# Fitting a nanobody to a MerR-family regulator

How does a binder grip a surface where aromatic rings lie among charged side chains? It must cover the rings without stranding the charges away from water or a partner. That is the problem on this largely helical site of a MerR-family DNA-binding transcriptional regulator from the FCB group.

Target sequence: MPEFKINRVYYSISEVSKLTGVEPYVLRYWETEFEQLKPSKNKAGNRIYTNRDIKIIMMIKRLLRDEGYTIEGAKKVLRNYNPDEDPTDITIEDGKVKLSKISDPELRQDLIEIKKILELILSKL

Starting nanobody: DVQLVESGGGSVQAGGSLRLSCAASGRTSILKIMAWFRQAPGKEREFVVAIFWSNGFTSYADSVKGRFTISVDNAKDTVYLQMNSLKPEDTAVYYCAARRTVYAEGDDLDYWGLGTQVTVSS

The two are predicted to dock like this:
């Protein structure tokens, strides 16, 4: 029987904060500004986040911190953002969210080409 | 260029109340977040409460929710922290802090006051 790895399907606000580096009070504020960030609540009334929510949080963080958008600008970008179409994978390493995909498409394509060449070379040995 | 000055600290018996003030001066129009943090002896600095200028949203740490209330006097660029039902565990130096952006990691904020002591005796 294959061994099942339990991936977290739901995360608490404390877990999301540790994983994304965004403080809980900022996450709660972002819910008030960004309509796409609407985590569910459990029976106790505590927020539960999904991997989809984490992608949205990481996108907001990138827009505001790294790309210098205003709140209004970030709202416009998020209205057109589909996390299901985002090629970036979310993995968790050392308790932090890691982006496991090369963000530079040209570099990624170059690495794919290099891998193909190396595999061809190895096959002739 | 922003300066933050806290006042209102002091000593009180458990169950009592105190009101802290944080007066902001300088280029206060660039501020997006005003917050209170506290640090007890031998402990790391911890979040208490924040208010966001864009929509007035407030968020409290669970340990103070229902007992502490943040408010703002925009005309004076002053933020208040009303602290009720004080406990000995609330004893700490309380810091006013502010940030120019709407994200924060830990206590990484742009401007900090020097702090005001709050002591709650049993």
């Amino acid at each position: 029987m294959p061994e099942f790895k339990i991936n977290r399907v739901y995360y608490s606000i404390s877990e999301v904060s540790k994983l994304t580096g965004v403080e809980p009070y900022v996450l709660r504020y972002w819910e008030t500004e960004f309509e796409q960030l609407k985590p569910s609540k459990n029976k106790a009334g505590n927020r539960i986040y999904t991997n989809r929510d984490i992608k949205i949080i990481m996108m907001i963080k990138r827009l505001l911190r790294d790309e210098g958008y205003t709140i209004e600008g970030a709202k416009k970008v998020l209205r057109n953002y589909n996390p299901d179409e985002d090629p970036t994978d979310i993995t968790i390493e050392d308790g932090k969210v890691k982006l496991s995909k090369i963000s530079d498409p040209e570099l990624r394509q170059d690495l794919i080409e290099i891998k193909k060449i190396l595999e061809l070379i190895l096959s002739k040995l | 260029d922003v300066q933050l000055v806290e006042s209102g600290g002091g000593s009180v018996q458990a169950g009592g109340s105190l009101r802290l003030s944080c007066a902001a001066s300088g280029r206060t129009s660039i501020l997006k977040i005003m917050a209170w943090f506290r640090q007890a002896p031998g402990k790391e600095r911890e979040f208490v409460v924040a208010i966001f200028w864009s929509n007035g949203f407030t968020s409290y740490a669970d340990s103070v929710k229902g007992r502490f209330t943040i408010s703002v006097d925009n005309a004076k660029d002053t933020v208040y922290l009303q602290m009720n039902s004080l406990k000995p565990e609330d004893t700490a130096v309380y810091y006013c802090a502010a940030r120019r952006t709407v994200y924060a990691e830990g206590d990484d904020l742009d401007y900090w006051g020097l702090g005001t002591q709050v002591t709650v005796s049993s």

All structures and effects described here come from computational prediction and assessment of the interface, not from measurement. Numbering runs sequentially along each chain, without an antibody scheme.

Initially, the binder's CDR2 loop and nearby framework cover target Y25, Y29 and their neighbours, while CDR3 reaches target E23, W30, R65 and I71. Each mutant is built on, and compared with, the best design so far, called the template.

## F57Y+E105G

Binder F57 rests on target R28, Y29 and T32, while binder E105 touches target G21 and forms salt bridges with K61 and R65. What follows from adding a hydroxyl to one and deleting the other's side chain?

Predicted affinity decreases, and no reliable binding pose emerges. Lost charge pairing, a looser loop or the hydroxyl could each be responsible. The template stays.

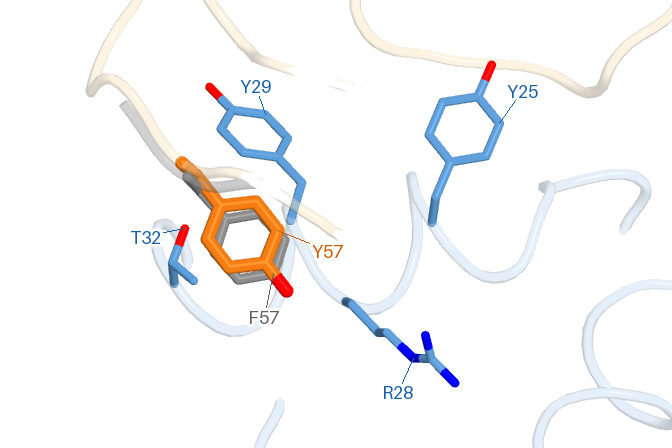
F57Y, with the old side chain gray, the new one orange, and target Y25, R28, Y29 and T32 blue. In every panel, a dashed line is a polar contact in that particular model; some don't hold up in repeat predictions, and the text doesn't count them.

## V102H

In CDR3, V102 lies against target Y29 and I71, its backbone hydrogen-bonded to W30. How does a polar ring fare here?

The modelled interface improves, and this mutant becomes the template. Histidine keeps valine's contacts, but binder Y103 trades target L64 for W30 and K61, and binder E105 loses its salt bridges. The gain may come from reseating Y103.

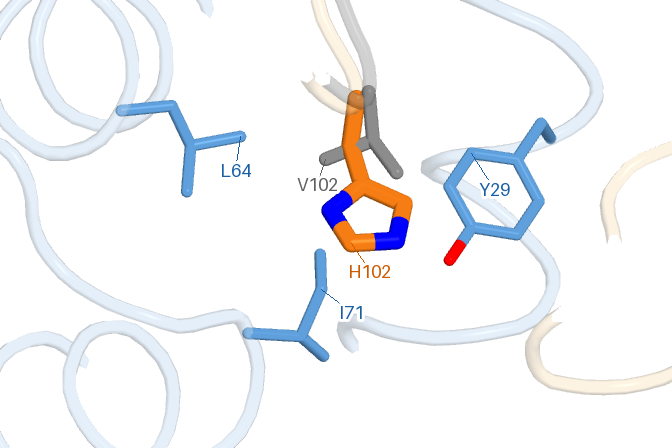
V102H beside target Y29, L64 and I71.

## I30S+H102V

Binder I30, in CDR1, has no steady target contact; H102 meets target Y29, I71 and W30. What if serine replaces the first and valine returns to the second?

The pair is predicted to be harmful, so H102 stays. Binder Y103 shifts back to target L64, and E105 regains its salt bridges while leaving target G21. The reversal probably suffices to explain the loss, suggesting that Y103's packing outweighs those charge pairs.

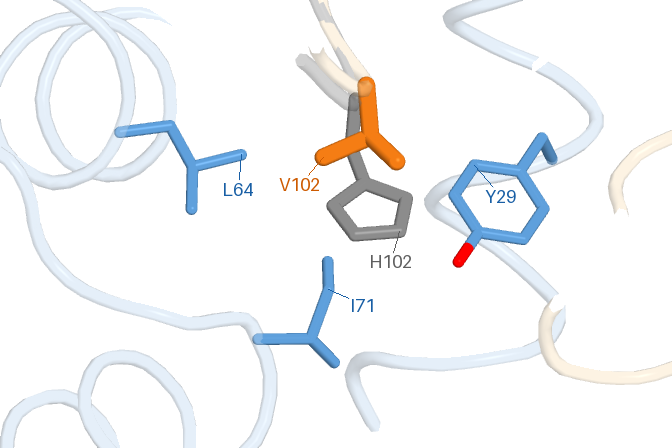
H102V beside target Y29, L64 and I71.

## S54A

The binder's S54, in CDR2, hydrogen-bonds to target Y29 and E33. How much is its hydroxyl worth?

Removing it is predicted to be harmless, though without benefit, and the template stands. Alanine only grazes those residues, while binder H102 gains a hydrogen bond to target Y29, which may compensate.

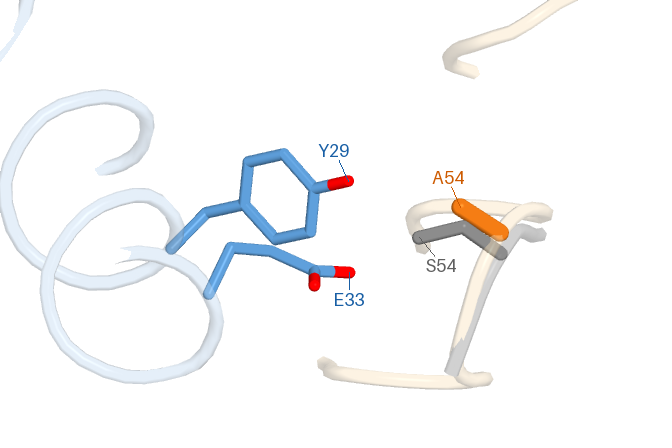
S54A with target Y29 and E33.

## L109F

In CDR3, L109 just brushes target Y25. Does an aromatic ring make a difference?

Predicted affinity is essentially unchanged, and the template keeps leucine. Phenylalanine scarcely reaches Y25 either, so its extra bulk apparently goes unused.

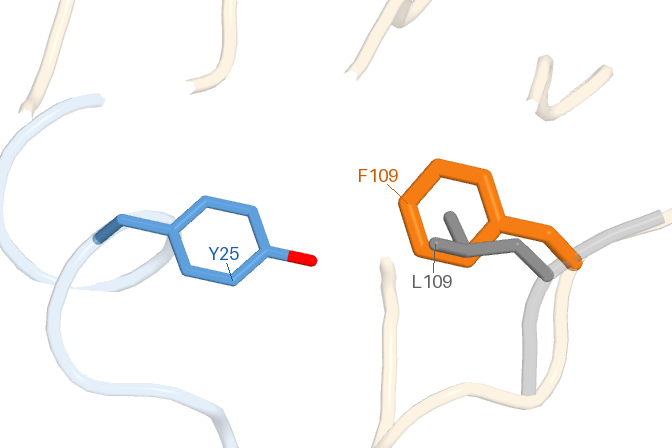
L109F near target Y25.

## F57L

Can leucine stand in for the CDR2 ring that lies on target R28, Y29 and T32?

The modelled interface deteriorates, so F57 remains. Leucine holds Y29 and T32 but loses R28. Binder S59 gains a hydrogen bond to that arginine, while binder S54 loses its bond to target E33. A flat ring probably covers arginine better than a branched chain can.

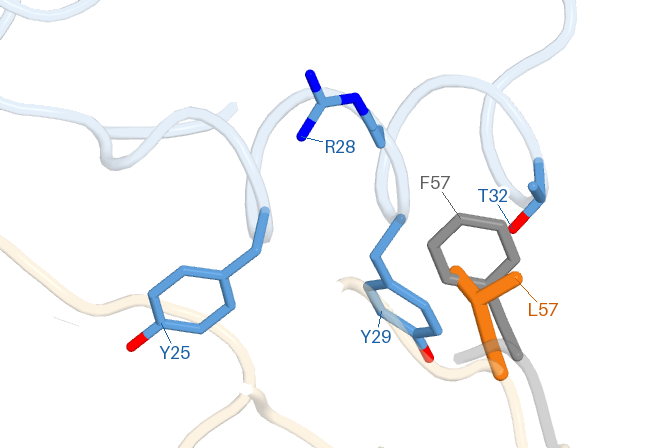
F57L among target Y25, R28, Y29 and T32.

## F52L

Another CDR2 ring, F52, nestles against target Y25, V26 and Y29. What does the same change do here?

Predicted affinity decreases sharply, and the mutant is dropped. It cannot be placed on the target with confidence. Leucine is still hydrophobic, so the likely deficit is the size and shape needed to fit against the tyrosines.

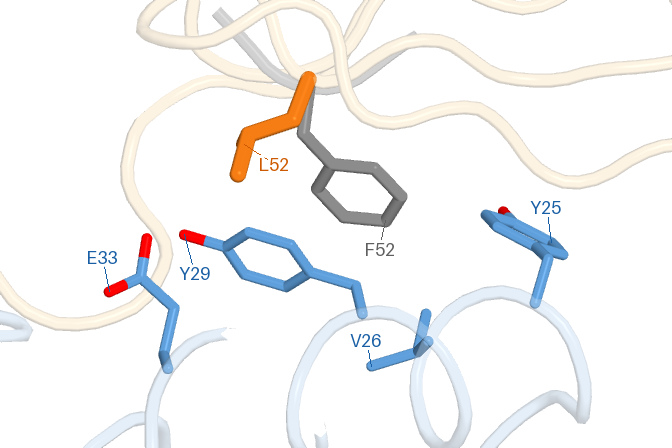
F52L laid onto the template's pose, with target Y25, V26, Y29 and E33.

## F57Y+Y103N

Binder F57 covers target R28, Y29 and T32; Y103, in CDR3, spans target V22, W30, K61 and R65. Suppose the first gains a hydroxyl and the second becomes a small amide?

Together they are predicted to be harmful, and neither is kept. Y57 preserves the ring's contacts, but N103 retains only W30, although binder E105 recovers a salt bridge to target K61. Reduced packing at 103 is a plausible cause, but the changes are not separated.

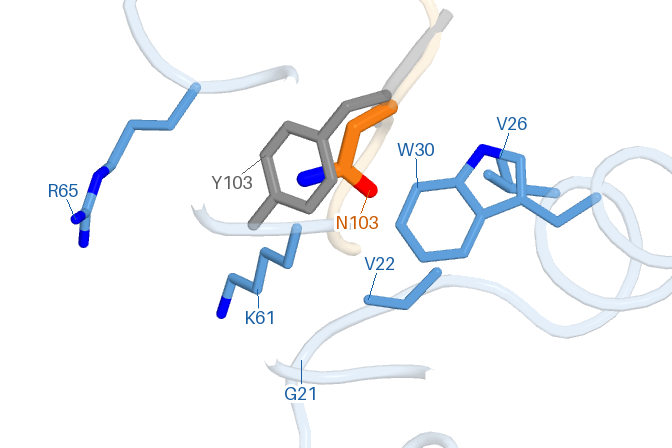
Y103N with target G21, V22, V26, W30, K61 and R65.

## N55D+H102W

In CDR2, N55 touches target Y29 and hydrogen-bonds to T32 and E33. Binder H102 sits against target Y29 and I71. How are an acid and a larger ring received?

The modelled interface deteriorates badly, leaving no dependable pose, and the template holds. Aspartate may repel target E33, tryptophan may crowd its site, or both.

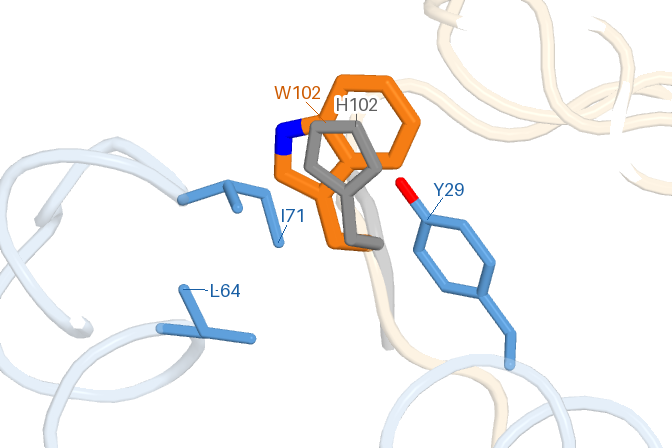
H102W beside target Y29, L64 and I71.

## S54L+L109Y

Binder S54 hydrogen-bonds to target Y29 and E33, while L109 hardly reaches target Y25. What happens when the first turns hydrophobic and the second becomes a phenol?

Predicted affinity increases, and both changes enter the template. L54 gives up serine's bonds and settles against target I71; Y109 hydrogen-bonds to target Y25. Since alanine and phenylalanine made little difference at these positions, leucine's reach and tyrosine's hydroxyl are both plausible contributors, in unknown shares.

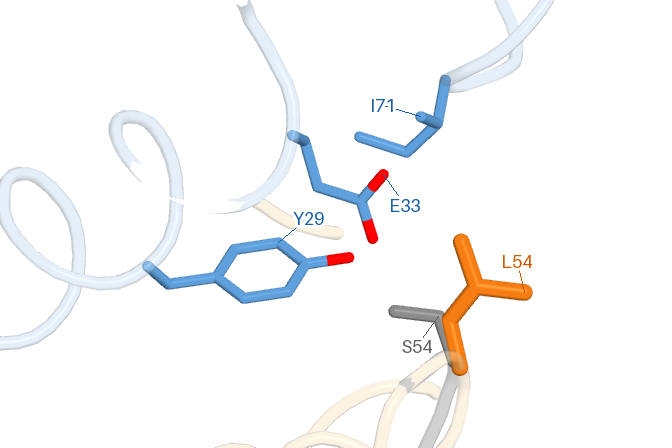
S54L with target Y29, E33 and I71.

## S59R+Y103K

S59 in CDR2 touches target Y25, and binder Y103 lies across target V22, W30, K61 and R65. Do long, positive side chains suit these places?

This mutant is predicted to be very harmful and is set aside, with no trustworthy pose. Arginine may be too large beside Y25, and lysine may be repelled by K61 and R65.

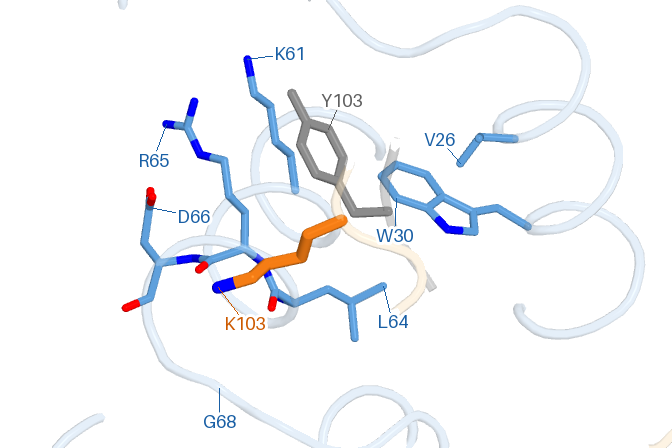
Y103K laid onto the template's pose, with target V26, W30, K61, L64, R65, D66 and G68.

## Y103R

Arginine can stack on aromatic rings. Can it take over binder Y103's contacts with target V22, W30, K61 and R65?

Predicted affinity decreases steeply and the binding geometry becomes uncertain, so Y103 stays. Here the loss belongs to one change. Tyrosine probably suits the site because it offers a broad surface without bringing positive charge near K61 and R65.

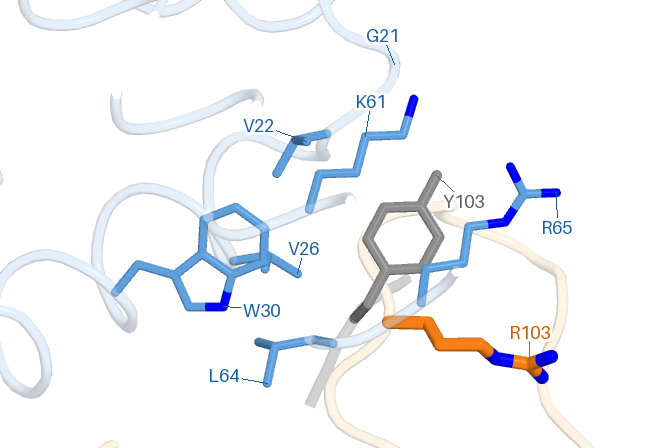
Y103R among target G21, V22, V26, W30, K61, L64 and R65.

## E105Y

In the template, E105 of CDR3 touches only target G21. What comes of exchanging its charge for a ring?

The change is predicted to be helpful and is carried forward. Y105 lies along target G21, V22 and E23. With glutamate's salt bridges already gone, there is probably little to lose, and the ring covers more of this target loop.

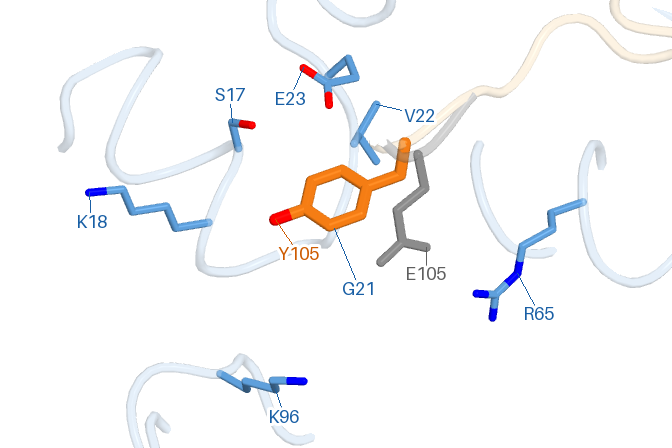
E105Y with target S17, K18, G21, V22, E23, R65 and K96.

## N55F+Y105H

Binder N55 touches target Y29 and bonds to T32 and E33, while Y105 covers the target loop from G21 to E23. How do phenylalanine and histidine compare?

The modelled interface deteriorates severely, and the template is retained. No convincing pose is available to inspect, but phenylalanine cannot make the amide's hydrogen bonds and histidine offers less surface than tyrosine. Either could matter.

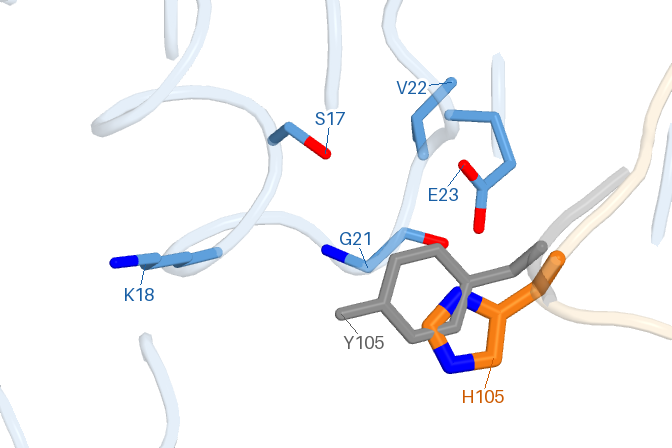
Y105H with target S17, K18, G21, V22 and E23.

## F52G+S59I

Binder F52 contacts target Y25, V26 and Y29, and S59 also meets that Y25. Can bulk be moved from one CDR2 position to the other?

The exchange is predicted to be very harmful, yields no clear pose and is discarded. Losing the ring fits the F52L result, although isoleucine may add crowding of its own.

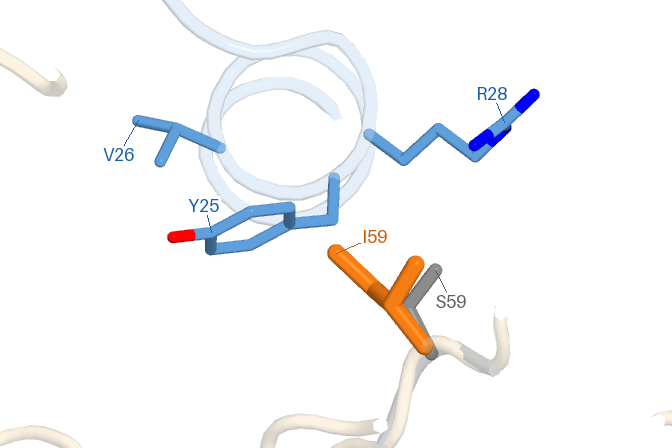
S59I laid onto the template's pose, with target Y25, V26 and R28.

## N55L+F57W

Binder N55 and F57 share target Y29 and T32, with N55 also bonding to E33 and F57 reaching R28. What does more hydrophobic bulk do here?

Predicted affinity decreases greatly, with no reliable placement, and the template is unchanged. Leucine may leave T32 and E33 without a polar partner, or tryptophan may not fit.

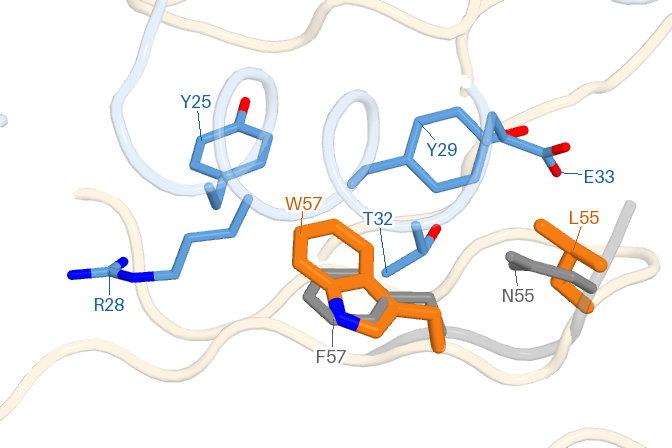
N55L+F57W laid onto the template's pose, with target Y25, R28, Y29, T32 and E33.

## W53L+D107L

Neither W53 in CDR2 nor D107 in CDR3 keeps steady contact with the target. Does leucine at both positions matter?

The modelled interface improves, and this mutant becomes the template. Neither leucine makes a steady target contact, so the contacts do not explain the gain. An effect on loop shape is conceivable.

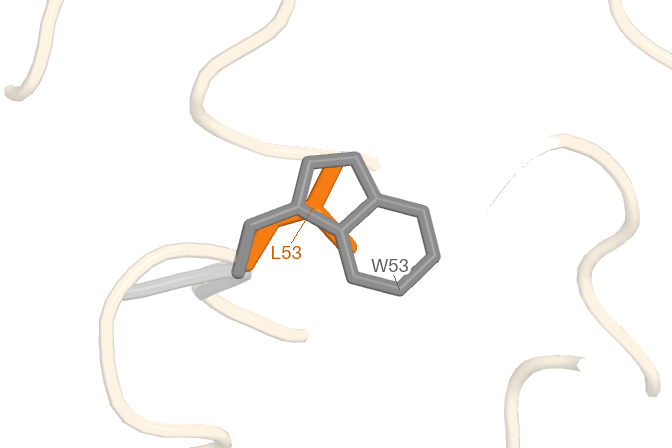
W53L, with no target residue close enough to be drawn.

## W53L+S54L+V102H+E105Y+D107L+L109Y

The best design overall combines these changes. Its modelled interface is far better than the starting one and is predicted with confidence.

Final sequence: DVQLVESGGGSVQAGGSLRLSCAASGRTSILKIMAWFRQAPGKEREFVVAIFLLNGFTSYADSVKGRFTISVDNAKDTVYLQMNSLKPEDTAVYYCAARRTHYAYGLDYDYWGLGTQVTVSS

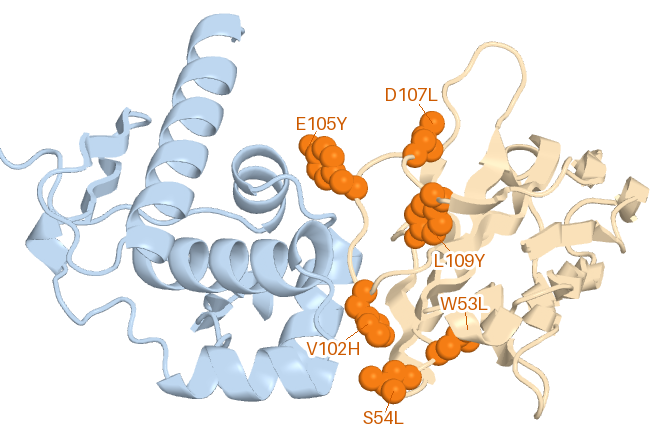
The final complex, with the target pale blue, the binder pale orange and side chains that differ from the start as orange spheres.

What, then, does this target want? The predictions favor aromatic rings at binder positions 52 and 57, against target Y25, V26, R28 and Y29, with binder F47, A50 and S59 also resting on Y25. Between the rings they favor the neutral amide N55, bonded to target T32 and E33, though it is only ever replaced alongside another change.

In CDR3, they favor H102 against target Y29 and I71, Y103 across target W30, K61 and R65 with a hydrogen bond to the G21 backbone, and Y105 along the target loop, whose E23 is held by the binder's backbone at A104 and G106. Hydrophobic L54 and hydrogen-bonding Y109 are supported as a pair, as are L53 and L107.

The predictions argue against leucine at binder 52 or 57 and positive charge at 103. More tentatively, they discourage a small residue at 103, acidic or hydrophobic residues at 55, bulk at 59, and restoring salt bridges at the expense of aromatic packing.